# Designing a nanobody against a BlaI/MecI/CopY regulator

Target, a BlaI/MecI/CopY family transcriptional regulator from Enterococcus sp. HY326: MDRLTKRERQILEVFWRTNQPLSIADVIEQDPDLNKNTVAAVVKKLFVNNLLEIGGIGYNKTALTRQYLPTISEEQFIAQEMSQDSLSKLVTNFIDTTKDMESLNELEKQILERKKLIKKDRN

Starting nanobody: QVQLVESGGGSVQAGGSLRLSCAASGQTLKKFLVGWFRQAPGKEREGVAALIAAYRITYYADSVKGRFTVSLDNAKNTVYLQMNSLKPEDTALYYCAAAKRARRSQLSADVYEYWGQGTQVTVSA

Backbone model:
């Protein structure tokens, strides 16, 4: 799992926006577009995969409930994401604008070789 | 239980490169926070790099940003630290560390539960 899904990012943005420990109920209150089952599943996944930590314990009516904090800052995430996006945009622009067929053929060869290496290492 | 074994340390001249490896056994690292730390003689242990493995999100100390790269090979259950443009001040014993639960202080040693024995990196002028 190498990328945040759109929903995972949406929920992390709620945490970054509030800058305080939030329960699942708090997240839903901040972003009414989100249904409870989706928020619960995503928060659990983010916690298990180390993008959220326990930030406190609160109450939901009569039951104790976990409150979460993000383990990375929005600035840290955006900086890493922007670098990747910027690089992707530069590569895309080069491909779209180059008139040098030989450069395109060489790039294609390198992409294919890299994919073969990645596939071999995974197996 | 996770066991971590570092390798790839050695001596290199300033400007050179080394790649450290941290092989893990016992559990896969794919749901861990993994970090690299270093300690020079007479200094405090300091965080160098960290990786939230599930999302491959990286964090670097300012002193190594742009020169060092952390990566994970899930198939080999191994984390790497590629160290480029090495300086004499990078000379230290380098440790691999892992934690099952990440916290905001990814470069703080207090967060980490499992530690390797370390591998020496020596950078000569």

The site spans the target's N-terminus, a stretch from Phe47 to Glu53, and another from Leu69 to Gln80. All structures and binding changes here are computed, not measured in the lab. Numbering runs sequentially along each chain, not by an antibody scheme. Substitutions are always in the binder, and each mutant is compared with the parent, the best design so far.

## Mutant 1

In CDR1, Leu33 grazes target Asn50. In CDR2, Tyr55 packs against target Met1, Arg3, Leu4, Asn49 and Leu51. What do L33I and Y55G do to the interaction?

Prediction: They loosen it. No reliable pose emerges. Glycine probably leaves a largely hydrophobic patch uncovered, though L33I may contribute.

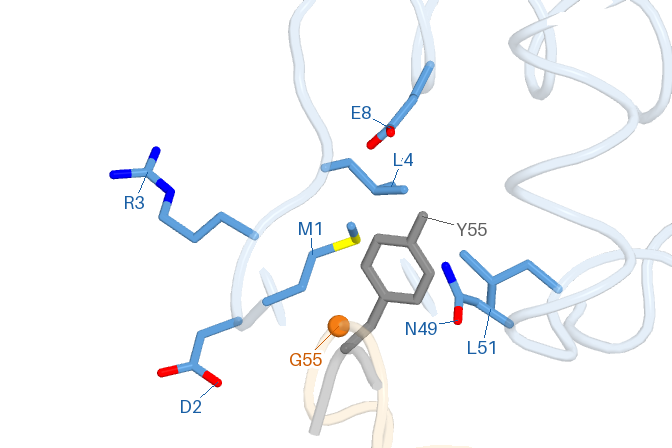
Y55G overlaid near target Met1, Leu4 and Leu51, with the old side chain gray, the new residue orange and the target blue. Here and below, any dashes link polar atoms that lie close in one sampled model; the description keeps to bonds found in a majority of the models.

## Mutant 2

Lys31 (CDR1) and Lys100 (CDR3) make backbone hydrogen bonds with target Asn50, while Tyr55 covers the Leu4 patch. Is K31T/Y55L/K100E better, worse or a tie?

Prediction: Better, and it becomes the parent. Both Asn50 bonds persist. Leu55 packs against target Met1 through Leu4, Leu51 and Phe77, and bonds backbone to backbone with Met1. Leucine may fit better than a flat ring, but its effect is not isolated.

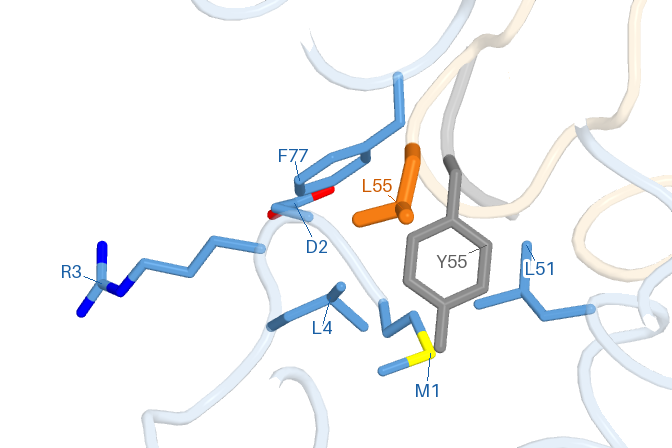
Y55L overlaid beside target Met1, Leu4, Leu51 and Phe77.

## Mutant 3

Ala54 (CDR2) rests against target Met1, Asn49 and Leu51. Arg101 (CDR3) packs on target Phe47 and hydrogen-bonds to its backbone and to Asn50. How does A54M/R101M stack up against the parent?

Prediction: Far behind, without a dependable pose. Methionine cannot reproduce arginine's side-chain hydrogen bonds and may crowd position 54.

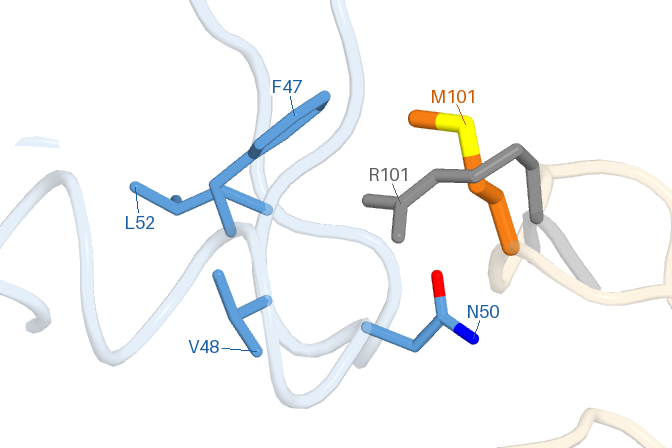
R101M overlaid near target Phe47, Val48 and Asn50.

## Mutant 4

In CDR3, Gln106 hydrogen-bonds to the backbone of target Thr71, and Asp110 has no lasting contact. Would Q106K and D110S strengthen binding?

Prediction: Yes, and both are carried forward. Lys106 keeps the bond, as its amine can also donate to a carbonyl. Salt bridges appear from binder Arg56 to target Asp2 and from framework Lys87 to target Asp121. The added positive charge may suit these acidic partners.

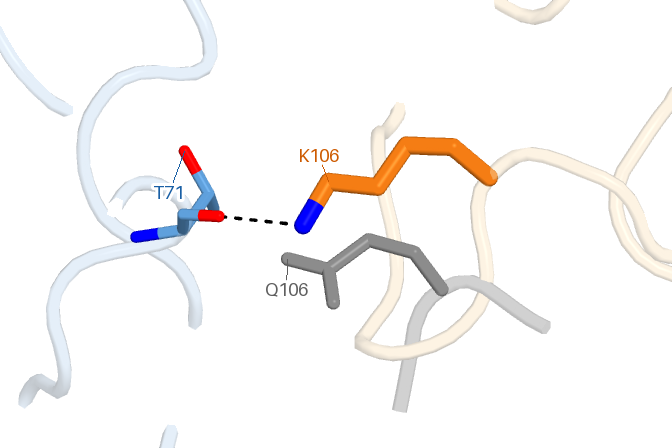
Q106K beside target Thr71.

## Mutant 5

Leu55 fills the patch around target Leu4, and Ala99 (CDR3) brushes target Asn50. What do L55F and A99F do to the interaction?

Prediction: They loosen it greatly, and the pose becomes uncertain. Either ring could be too bulky for its surroundings.

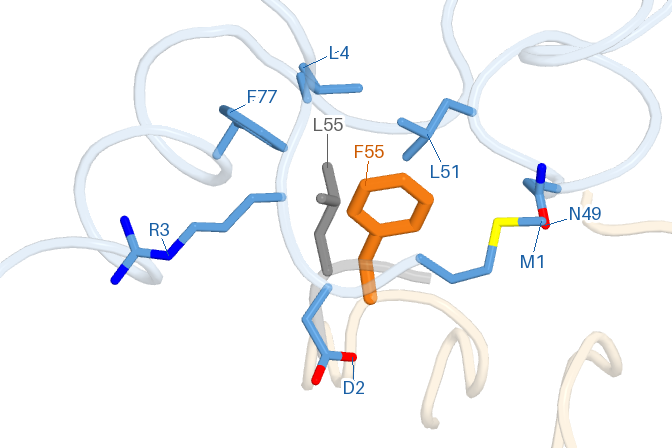
L55F near target Leu4, Leu51 and Phe77.

## Mutant 6

In CDR2, Ala53 just reaches target Met1, while Ala54 contacts Met1, Asn49 and Leu51. Is A53P/A54G better, worse or a tie?

Prediction: Much worse, with no convincing placement. Proline restricts the backbone, while glycine frees it and removes a packing methyl group. Together they may reshape the loop carrying Leu55.

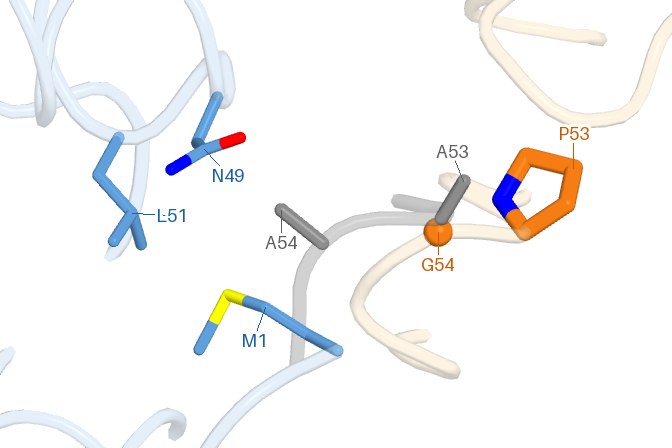
A53P and A54G near target Met1, Asn49 and Leu51.

## Mutant 7

Tyr59 (CDR2) lightly touches target Thr71, Ile72 and Gln76, and Ala99 skims target Asn50. How does Y59L/A99S compare with the parent?

Prediction: Behind it. Ser99 still skims Asn50, but Leu59 grazes only Gln76, and binder Ile57 and Thr58 lose their contacts with that residue. The tyrosine may help position this stretch of CDR2.

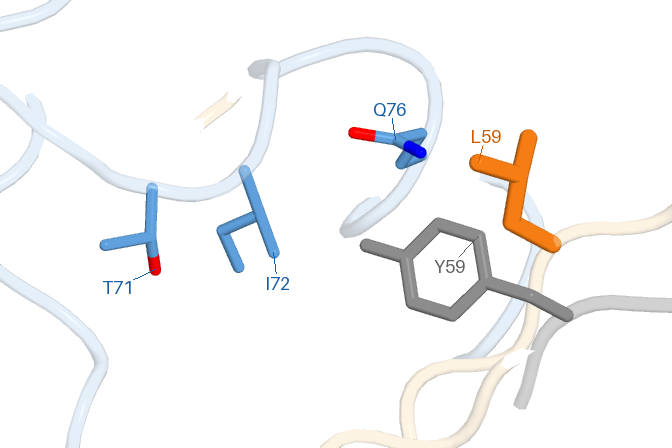
Y59L near target Thr71, Ile72 and Gln76.

## Mutant 8

Lys30 (CDR1) brushes target Asn49, and Leu55 lies against the target's N-terminus, Leu51 and Phe77. Would K30S and L55Y strengthen binding?

Prediction: No, it would weaken. Ser30 has no stable contact. Tyr55 packs on target Leu4, Asn49 and Leu51 but loses Met1, Arg3 and Phe77. This supports a preference for leucine, though K30S may share the blame.

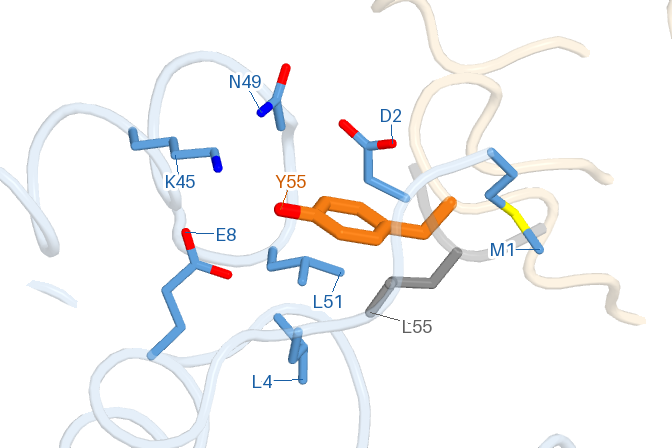
L55Y near target Met1, Leu4, Asn49 and Leu51.

## Mutant 9

Thr31 packs against target Val48 and Asn49 and makes a backbone hydrogen bond with Asn50. Tyr59 skirts target Thr71, Ile72 and Gln76. What do T31N and Y59L do to the interaction?

Prediction: They loosen it sharply. Asn31 keeps the bond but loses the packing, and the salt bridge to target Asp2 disappears. Y59L costs less in mutant 7, suggesting that threonine's compact, branched shape matters.

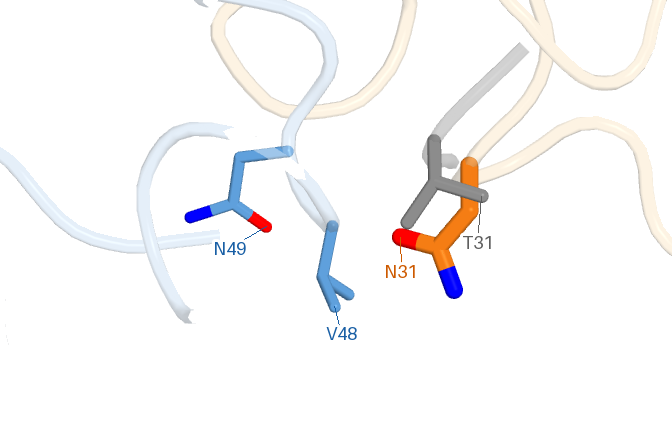
T31N beside target Val48 and Asn49.

## Mutant 10

Phe32 (CDR1) makes slight contact with target Asn50, as Tyr59 does with Thr71, Ile72 and Gln76. Is F32T/Y59Q better, worse or a tie?

Prediction: Worse. Thr32 still grazes Asn50, Gln59 reaches only Gln76, and binder Thr58 loses its bond to Gln76. Like leucine, glutamine seems a poor substitute for tyrosine, although F32T could also matter.

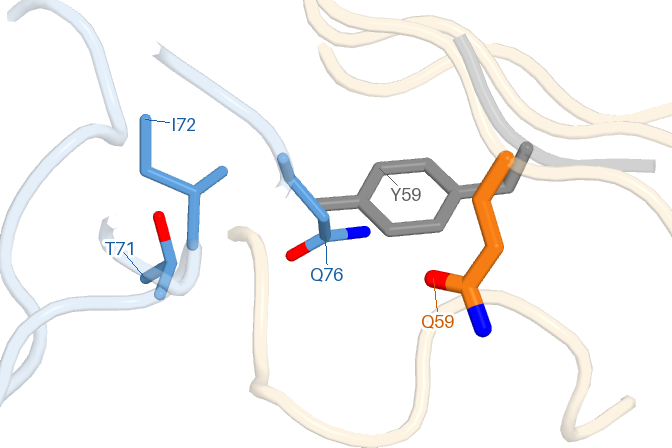
Y59Q near target Thr71, Ile72 and Gln76.

## Mutant 11

In CDR2, Arg56 forms a salt bridge with target Asp2 and a backbone hydrogen bond with Gln80. Ile57 packs on target Ile72 and Gln76. How does R56E/I57N stack up against the parent?

Prediction: Far behind, with no trustworthy pose. Glutamate likely repels Asp2, and polar asparagine is a poor partner for Ile72.

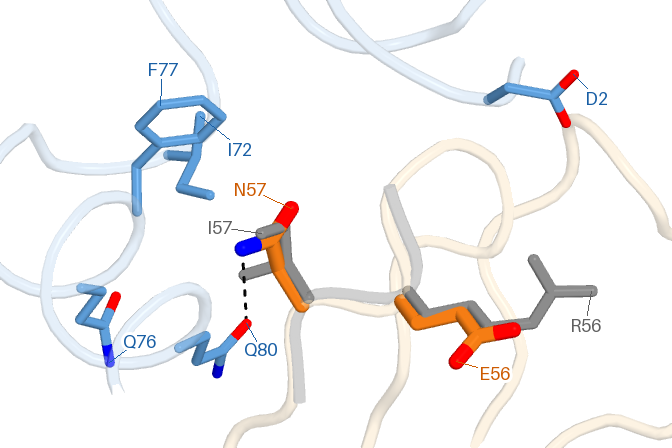
R56E and I57N near target Asp2, Ile72, Gln76 and Gln80.

## Mutant 12

Thr58 (CDR2) makes backbone hydrogen bonds with target Gln76 and Gln80, while Ser108 (CDR3) has no regular partner. Would T58I and S108P strengthen binding?

Prediction: Yes, and this is the new parent. Ile58 keeps both bonds, so the hydroxyl appears dispensable. Pro108 makes no steady contact, but binder Arg104 regains a backbone bond with target Glu53. Proline may stiffen CDR3 in a useful shape.

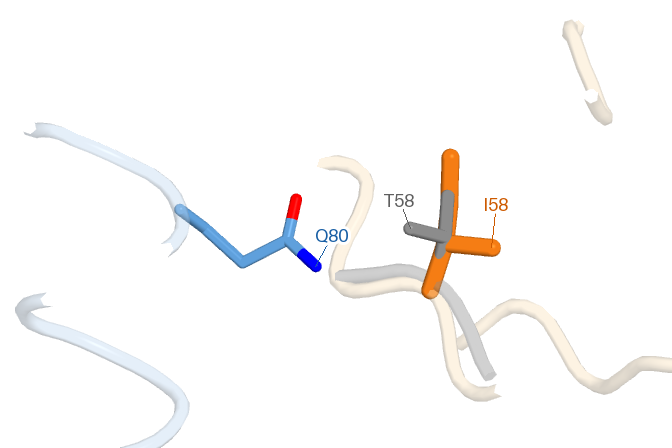
T58I beside target Gln80.

## Mutant 13

Neither Ser105 nor Leu107, both in CDR3, consistently touches the target. What do S105N and L107F do to the interaction?

Prediction: They tighten it, and both are kept. The new residues also lack steady contacts, but binder Tyr59 and Arg104 gain hydrogen bonds to the backbones of target Ser73 and Pro70, respectively. The benefit is probably indirect, through loop shape.

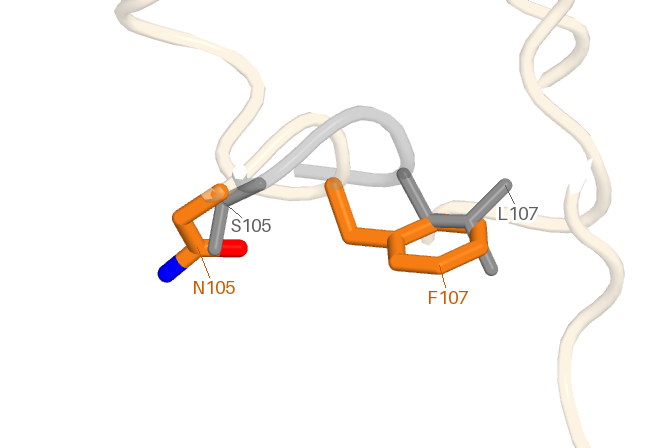
S105N and L107F, with no target residue near enough to draw.

## Mutant 14

Val34 (CDR1) and Val111 (CDR3) have no persistent target contacts. Is V34L/V111L better, worse or a tie?

Prediction: About a tie, so the parent stays. Neither leucine engages the target, and CDR3 contacts shift around target Pro70 and Thr71. These conservative changes appear to be tolerated.

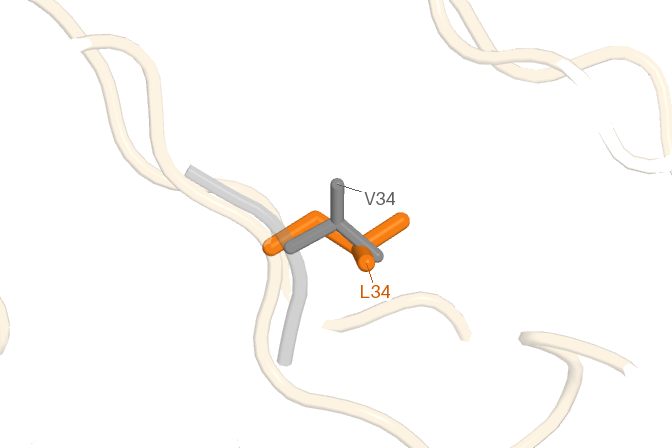
V34L, with no target residue close enough to show.

## Mutant 15

Tyr59 packs on target Gln76 and hydrogen-bonds to the Ser73 backbone. Arg104 makes a backbone bond with target Glu53 and also bonds to the Pro70 backbone. How does Y59F/R104D compare with the parent?

Prediction: Far behind, with the pose unresolved. Phenylalanine lacks the hydrogen-bonding hydroxyl, and aspartate replaces a donor with a negative charge near Glu53. Either could explain the drop.

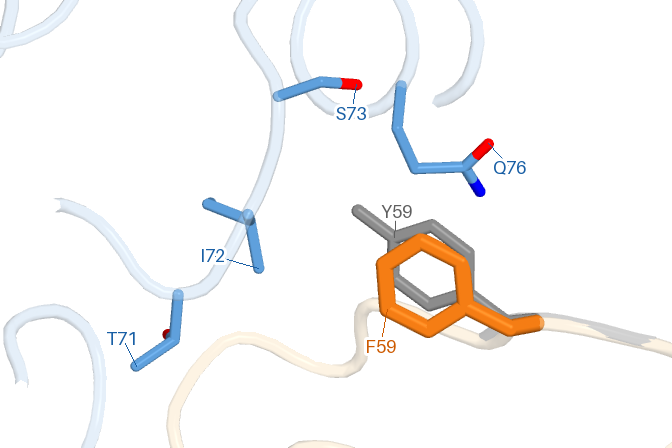
Y59F overlaid near target Thr71, Ile72, Ser73 and Gln76.

## What this target wants

The best design is mutant 13: QVQLVESGGGSVQAGGSLRLSCAASGQTLKTFLVGWFRQAPGKEREGVAALIAALRIIYYADSVKGRFTVSLDNAKNTVYLQMNSLKPEDTALYYCAAAERARRNKFPASVYEYWGQGTQVTVSA

It carries K31T, Y55L, T58I, K100E, S105N, Q106K, L107F, S108P and D110S. Its predicted binding is far better than the starting nanobody's, with moderate confidence in the interface.

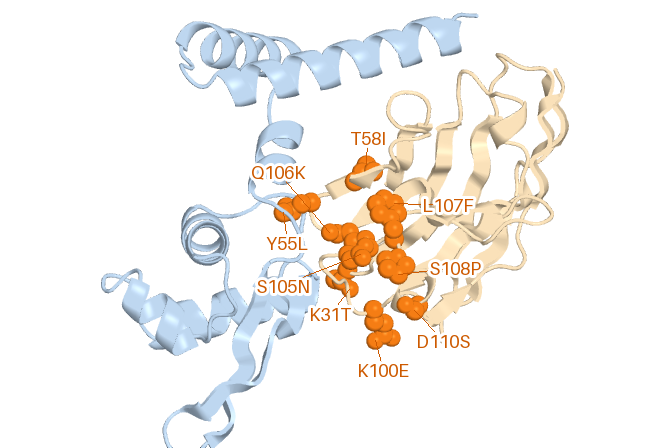
The whole final complex, with the target pale blue, the binder pale orange and the changed side chains as orange spheres.

Because substitutions come in groups, individual preferences are inferences. In CDR2, the predictions favor small Ala54 and aliphatic Leu55 against the target's N-terminal patch, positive Arg56 opposite Asp2, and hydrophobic Ile57 against Ile72. Position 58 holds target Gln76 and Gln80 through backbone bonds, and Tyr59 supplies both a ring for Gln76 and a hydroxyl for Ser73.

Target Asn50 anchors backbone bonds with binder positions 31, 100 and 102, with threonine favored at 31. Long, positive hydrogen-bond donors suit 101, 104 and 106, where they reach the target backbone at Phe47 and Val48, Pro70, and Thr71, respectively. CDR3 residues without direct contacts are also worth varying.

The predictions disfavor glycine or aromatic rings at 55, reshaping Ala53 and Ala54, replacing Tyr59 or Arg101, and placing acidic side chains at 56 or 104.